The target is a STAS/SEC14 domain-containing protein from Paraglaciecola.

Target sequence: MNMTKPLDDSPAHFKIRISERLIVVRTKGTWTLQTDMAYLSELGEAMHSMRGNTWAVLVDMRGWVVPETVSSSPFKLKAQLDRRNQKLECWIVDDMEQGNALLPYFQASGIVPKRFLDPTDAIAYLHHAKFVNDKVSFEQLNGLLERD

Starting antibody Fv, with heavy (HC) and light (LC) chains each numbered sequentially: VH: DVQLQESGPSLVKPSQTLSLTCSVTGDSVKYSSFSWIRKFPGNRLEYMGYVSRLGSKYYNPSLKSRISITRDTSKNQYYLDLNSVTTEDTATYYCANYSFSYWGQGTLVTVSA VL: DIVLTQSPATLSVTPGNSVSLSCRASQSIEYDLHWYQQKSHESPRLLIKYVDYLMSGIPSRFRGRGRGTRFRLSINSVETEDFGMYFCQQSENKPQTFGGGTKLEIK

Backbone model:
């Protein structure tokens, strides 16, 4: 079975950082339920910290694999994320089918995730939407994700 | 920096297959997505399709399944095959990355008996 | 397919003056409108993504605006290096499509 695999075999990992009104996320590797639950907890805290504002989320999911057993199991936890003040969901993807298993979690919010094969397009889109200022590049956001 | 270079024949006969190569340096066909675009006489541009970093493909329906875009990650190249060409396929062919921030120089292909 | 109509087809201008180029979409493309310059015997050069995001290395005299179906590219104080063809392009719907172009030429 030649399933879509990540281009590298990186360990399961995520990082979440906030840049003004943008939640910046990097996910990679093949996840377990434990990684997914930790991710949802941390993402929920980031969203909660944005109360009183509108925000966008950028997820760089290149090299990210969530097995169906994981995506199905945390269904109730994912449904608890409060996206009412979220305006945009942007995904940097390996291909245009990536993230399809996540789409049901956005139906209640009415948000339609937008996919980008190139990070510079995602930044340009977020800049136009006023969630990234004119001095921020993808390299700078990626640098923010590298900080401990 | 990123550079793209088209190569292939400048003259192709009707009914033959047009085959072009794009050689990429400064970026990787394994980790990035790339497109083919053509410009007809009279300055009309047409998006032809892309190959993604995982090898998935999109083709413009106007090309009626005559098109194939493939890649060779070991050579860092991707390819255009356009079958059953006619004189209407005479154009300058460009390779570009998916965001169109980098373009090749373009190669004129004439389809003529 | 989404049709992009550019006007005027040709725009003659004296260097130092400002111009505005129009691109109209056959249906809403929200903000998914991009601008390119192509000089004779060169490949297209990306100027602006998503209406108004100016690409690195592009002079600030280039500005974009618009939303939905109506978009404009402005060039303040045109310089001699700015003459050539200008194309708009949409990425909202597949296939991506280009406008027919505006030729900017010296008056």
């Amino acid at each position: 079975m030649n399933m879509t695999k990540p281009l590298d075999d990186s360990p399961a990992h995520f990082k979440i950082r906030i840049s003004e009104r943008l939640i910046v996320v990097r996910t990679k590797g093949t996840w377990t339920l434990q990684t997914d639950m930790a991710y949802l907890s941390e993402l929920g805290e980031a969203m909660h910290s944005m109360r009183g504002n509108t925000w966008a989320v950028l997820v760089d999911m290149r090299g990210w694999v969530v097995p169906e057993t994981v995506s199905s199991s945390p269904f109730k936890l994912k449904a608890q994320l409060d996206r009412r003040n979220q305006k945009l969901e942007c995904w940097i993807v390996d291909d245009m089918e990536q993230g399809n298993a996540l789409l049901p979690y956005f139906q209640a919010s009415g948000i339609v995730p937008k996919r980008f094969l190139d990070p510079t397009d995602a930044i340009a889109y977020l800049h136009h939407a006023k969630f990234v200022n004119d001095k921020v590049s993808f390299e700078q956001l990626n640098g923010l994700l590298e900080r401990d | 920096d990123v550079q793209l270079q088209e190569s292939g024949p400048s003259l192709v006969k009707p009914s033959q297959t047009l085959s072009l190569t794009c050689s990429v340096t400064g970026d990787s066909v394994k980790y990035s997505s790339f497109s083919w675009i053509r410009k007809f006489p009279g300055n009309r541009l047409e998006y032809m399709g892309y190959v993604s970093r995982l090898g998935s493909k999109y083709y413009n329906p106007s090309l009626k399944s005559r098109i194939s875009i493939t890649r060779d990650t070991s050579k860092n190249q991707y390819y255009l095959d356009l079958n059953s060409v006619t004189t209407e396929d005479t154009a300058t062919y460009y390779c570009a990355n998916y965001s169109f921030s980098y373009w090749g120089q373009g190669t004129l292909v004439t389809v003529s008996a | 397919d989404i049709v992009l109509t550019q006007s005027p087809a040709t725009l003659s201008v004296t260097p130092g003056n400002s111009v505005s180029l129009s691109c109209r979409a056959s249906q809403s493309i929200e903000y998914d409108l991009h601008w390119y310059q192509q000089k004779s015997h060169e490949s297209p050069r990306l100027l602006i993504k998503y209406v108004d995001y100016l690409m690195s290395g592009i002079p600030s005299r280039f500005r974009g605006r618009g939303r939905g179906t109506r978009f404009r590219l402005s060039i303040n104080s045109v310089e001699t290096e700015d003459f050539g063809m200008y194309f708009c392009q949409q990425s909202e719907n597949k296939p991506q499509t280009f406008g027919g172009g505006t030729k900017l030429e010296i008056k």

Every structure and binding outcome here is a computational prediction, not an experimental measurement.

Trial 1. With the starting design as the baseline, what does LC Y53→K do in CDR-L2?

Prediction: Computed binding goes down, and the swap is dropped. Lysine still lies against target A124 and H127, but its flexible chain probably covers this helical surface less well than a flat ring. Elsewhere, HC L54 loses touch with target L7.

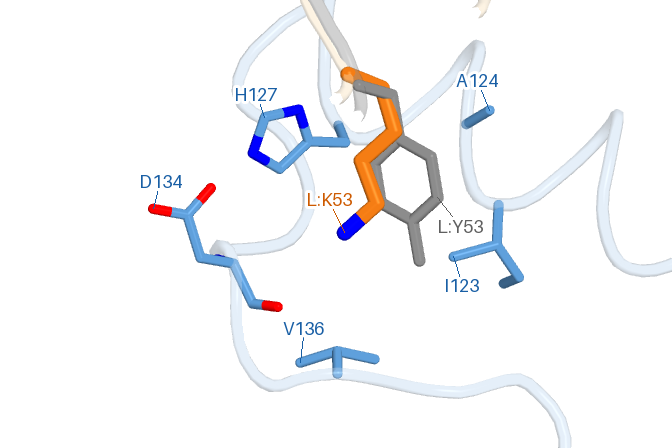
LC Y53→K, with the old side chain in gray, the new one in orange, and target residues including A124 and H127 in blue. Each close-up shows one of several predicted models, with close polar atoms joined by dashes; the text follows the consensus of the predictions, so the two can differ.

Trial 2. How does LC Y31→P fare in CDR-L1?

Prediction: Computed binding is about the same, so the baseline stands. Tyrosine touches target H128, while proline reaches Y125 as well. Across the interface, HC L54 gains contact with target D95 and HC R53 stops resting against target R62, for no clear net benefit.

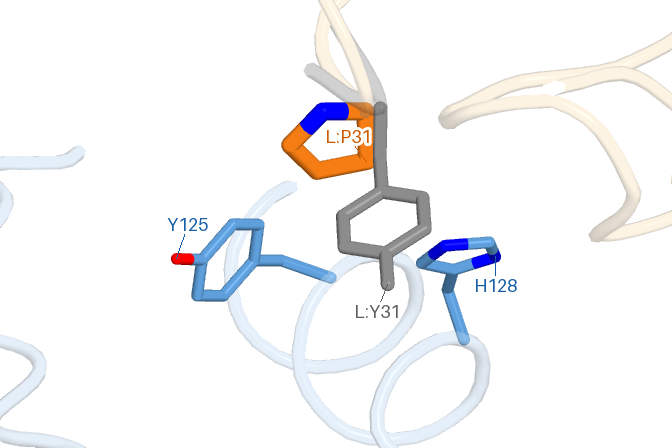
LC Y31→P beside target Y125 and H128.

Trial 3. What follows from the framework swap LC K49→I?

Prediction: The design is far less likely to bind, by the model, and lysine stays. Its salt bridge to target D121 gives way to isoleucine contacts with target T120 and A124. The binder shifts, and HC S33, R53 and L54 lose their packing against target L117, R62 and L7, respectively. The charge pair appears to help position the whole Fv, even though it comes from outside the CDRs.

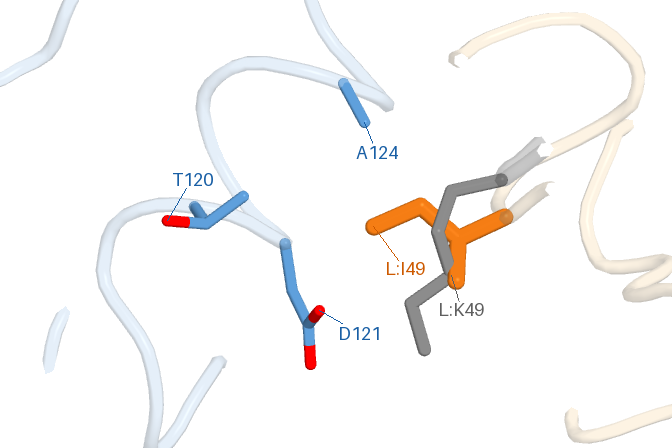
LC K49→I with target T120, D121 and A124.

Trial 4. What happens with LC Y50→R in CDR-L2?

Prediction: Computed binding hardly moves, and the swap is not kept. Tyrosine nestles among target F116, D121, A124, Y125 and H128, with a backbone hydrogen bond to H128. Arginine retains only A124 and Y125, and the salt bridge from LC D32 to target K114 disappears. Changes elsewhere may compensate: HC Y31 gains hydrogen bonds to target D8 and R62, and HC R53 no longer sits near the like charge of R62.

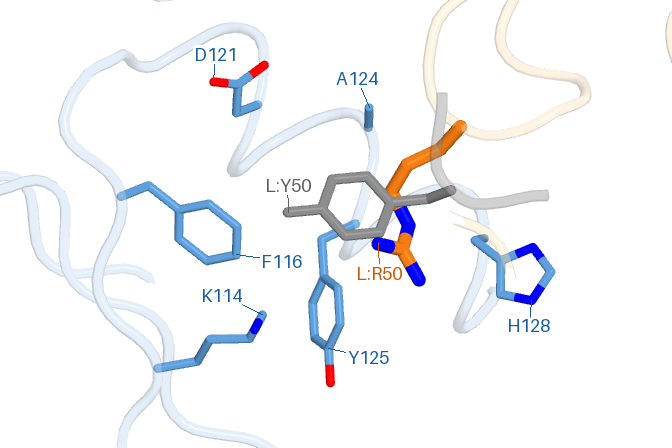
LC Y50→R among target K114, F116, D121, A124, Y125 and H128.

Trial 5. What comes of HC S52→N + HC S56→R, both in CDR-H2?

Prediction: The pair is predicted to boost binding and becomes the baseline. HC S52 simply rests against target D95, whereas asparagine hydrogen-bonds to D95 and the backbone of target D94, and also touches target L117. HC S56 only grazes D95, whereas arginine forms a salt bridge with it and reaches target M1. An amide and a positive charge plausibly suit this acidic loop, though neither swap can be credited alone.

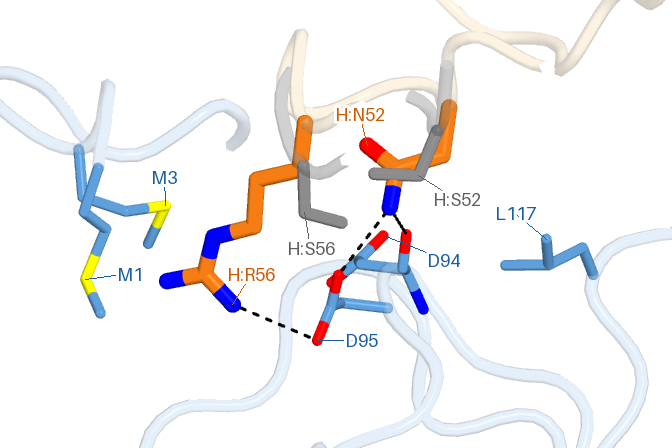
HC S52→N + HC S56→R with target residues including M1, D94, D95 and L117.

Trial 6. How does this baseline respond to LC Q96→R in CDR-L3?

Prediction: It is about as likely to bind as before, by the model, and glutamine remains. Neither side chain makes lasting contact with the target, so the added charge has no evident partner there. HC N52 loses its contact with target L117, apparently at little cost.

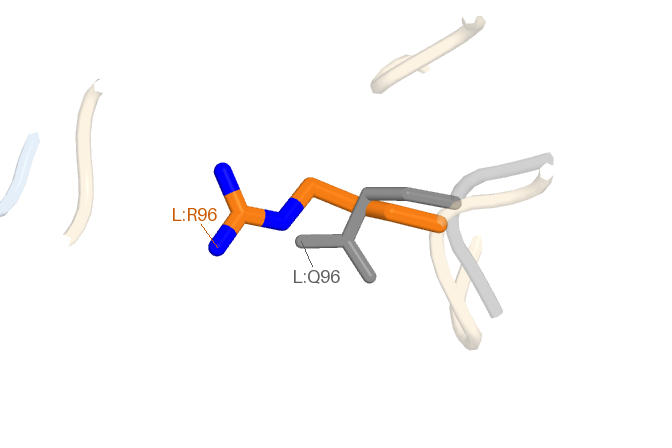
LC Q96→R, with no target residue near enough to be drawn.

Trial 7. What does LC Y50→R do with HC N52 and R56 in place?

Prediction: This time it gives a much poorer predicted binder and is set aside. Tyrosine spans target F116 and the helix face from D121 to H128. With arginine, the model finds no reliable placement for the binder, so there are no new contacts to explain the drop. A swap tolerated in one background need not be tolerated in another.

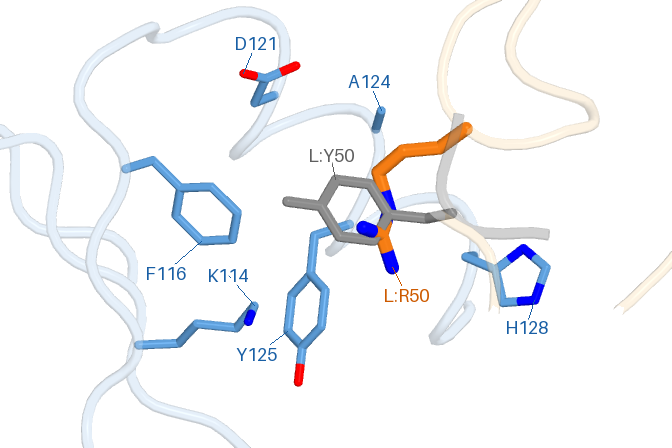
LC Y50→R with target K114, F116, D121, A124, Y125 and H128.

Trial 8. What about LC Y31→V in CDR-L1?

Prediction: Computed binding goes up, and valine joins the baseline. It lies against both target Y125 and H128, where tyrosine meets only H128. Nearby, LC Y50 gives up its packing against H128 but keeps the backbone hydrogen bond. Proline reaches the same target residues without benefit in the earlier baseline, so touching Y125 is not a full explanation. Valine's branched shape may fit better, or the background may matter.

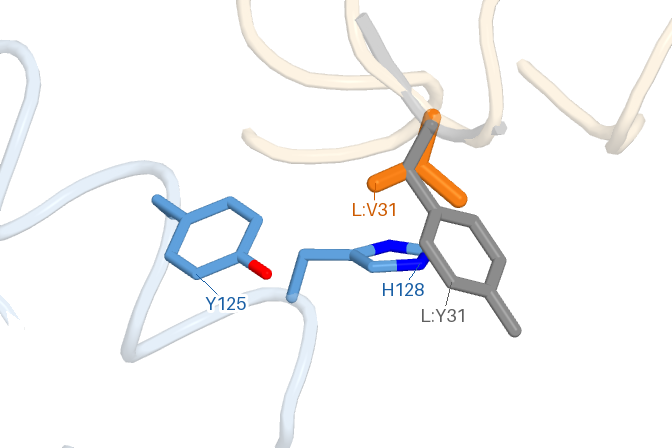
LC Y31→V beside target Y125 and H128.

Trial 9. Where does LC D52→T in CDR-L2 lead?

Prediction: Computed binding holds steady, and the baseline keeps aspartate. Both residues touch target H128 and hydrogen-bond to it, which suggests that a small polar group suffices without a negative charge. New contacts from HC Y31 to target L7 and from HC S99 to target T120 bring no clear gain.

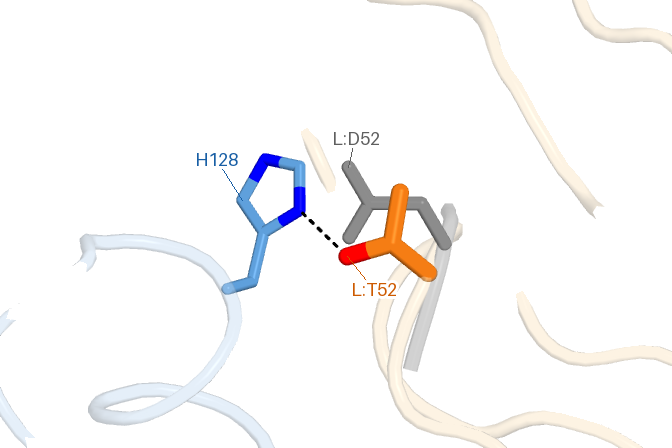
LC D52→T next to target H128.

Trial 10. What is the effect of HC R56→K + HC S99→R, in CDR-H2 and CDR-H3?

Prediction: Together they are predicted to diminish binding sharply, and neither is kept. Lysine preserves the salt bridge to target D95. Arginine replaces serine's hydrogen bond to target D118 with a salt bridge and also touches target T120. However, HC S33 and N52 lose contact with target L117, and HC R53 loses target L7. The bulkier residue at HC 99 may disturb the fit, or lysine may support CDR-H2 less well; the trial cannot separate these possibilities.

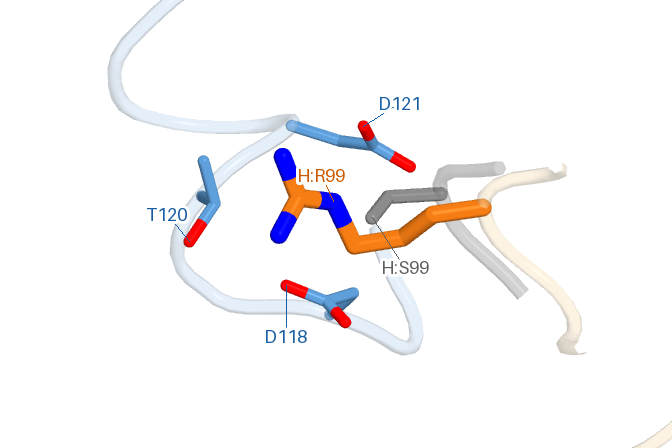
HC S99→R with target D118, T120 and D121.

Trial 11. How does LC M55→L play out in CDR-L2?

Prediction: The result is an equivalent predicted binder, so methionine stays. Neither residue engages the target consistently, which probably explains why exchanging one hydrophobic side chain for another matters so little.

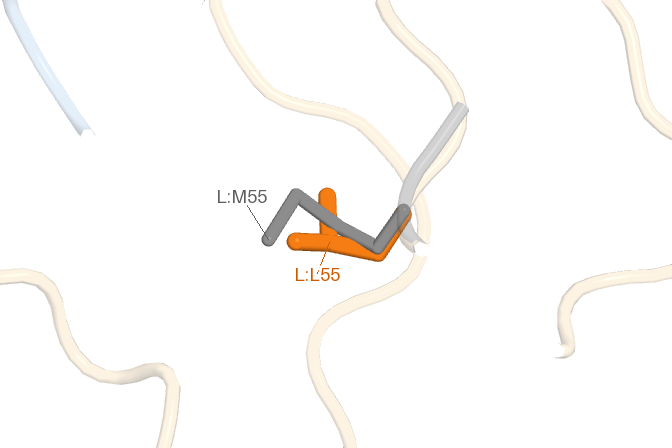
LC M55→L, with no target residue close enough to show.

Trial 12. What if the swaps are HC K57→A + LC D52→T, in CDR-H2 and CDR-L2?

Prediction: Computed binding is essentially unchanged, and the pair is not adopted. HC 57 has no stable target contact as lysine or alanine. Threonine again preserves aspartate's packing and hydrogen bond with target H128, and HC Y31 again picks up target L7. Since the LC swap is also neutral alone, the HC lysine seems to contribute little.

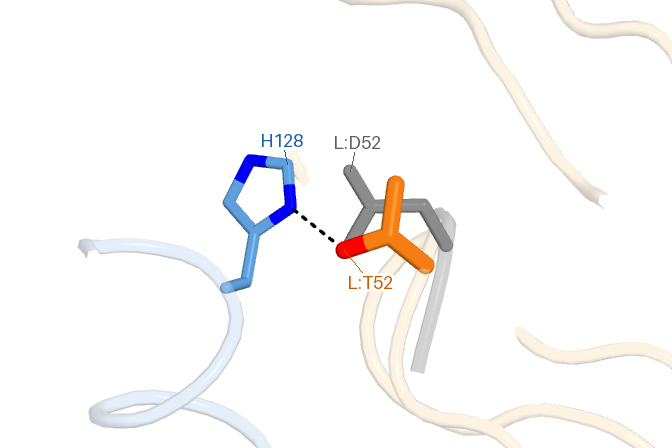
LC D52→T beside target H128.

Trial 13. What does HC Y50→G do in CDR-H2?

Prediction: The design is less likely to bind, by the model, so tyrosine is retained. Its ring lies against target L117, and glycine has no side chain to replace that contact. Lost hydrophobic packing is the likely cost, perhaps with added backbone flexibility.

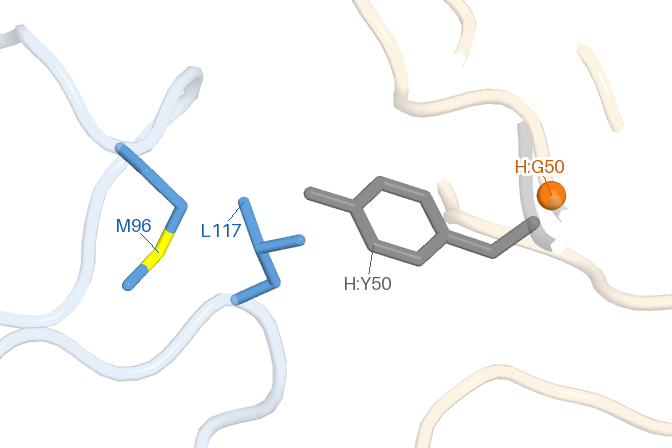
HC Y50→G with target M96 and L117.

Trial 14. How does HC S32→G fare in CDR-H1?

Prediction: Computed binding stays level, and the baseline keeps serine. Neither residue holds a contact with the target, so removing this side chain appears to take nothing from the interface.

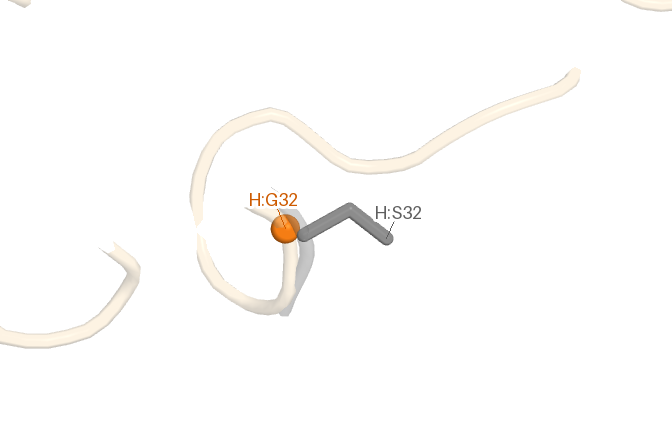
HC S32→G, with no target residue within drawing range.

The best design overall carries HC S52→N + HC S56→R + LC Y31→V. It is a better predicted binder than the start, and its interface is modelled with confidence.

Final sequences: VH: DVQLQESGPSLVKPSQTLSLTCSVTGDSVKYSSFSWIRKFPGNRLEYMGYVNRLGRKYYNPSLKSRISITRDTSKNQYYLDLNSVTTEDTATYYCANYSFSYWGQGTLVTVSA VL: DIVLTQSPATLSVTPGNSVSLSCRASQSIEVDLHWYQQKSHESPRLLIKYVDYLMSGIPSRFRGRGRGTRFRLSINSVETEDFGMYFCQQSENKPQTFGGGTKLEIK

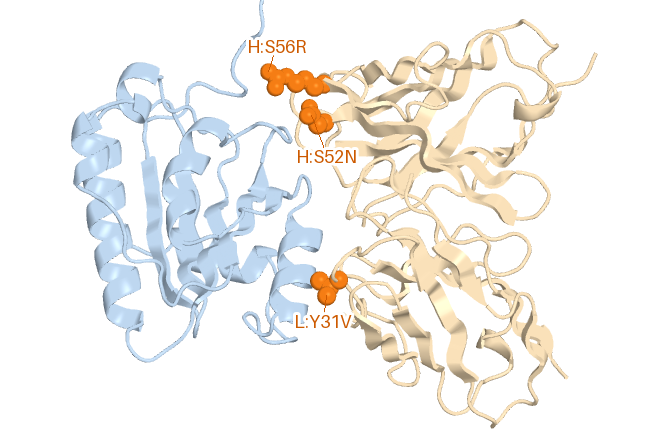
The whole final complex, with the target in pale blue, the binder in pale orange, and side chains that differ from the start as orange spheres.

What does this target want from a binder? At its acidic D94–D95 loop, the predictions favor hydrogen-bond donors and positive charge: HC R53 pairs with D94, and HC N52 and R56, tested together, engage D95. Target L117 is surrounded by HC S33, Y50, N52 and Y98, with the aromatic ring at HC 50 preferred to glycine. Beside them, the small HC S99 hydrogen-bonds to target D118.

Along the target helix from D121 to H128, the predictions favor lysine at LC 49 opposite D121, tyrosines at LC 50 and 53, a compact valine at LC 31, and a small hydrogen-bonding residue, aspartate or threonine, at LC 52. LC D32 adds a salt bridge to target K114, though no swap tests it directly.

The predictions argue against making LC 49 hydrophobic, trading the LC 50 or 53 rings for long cationic side chains, stripping the HC 50 side chain, or combining HC K56 with HC R99. Swaps at positions that do not touch the target leave computed binding much as it is.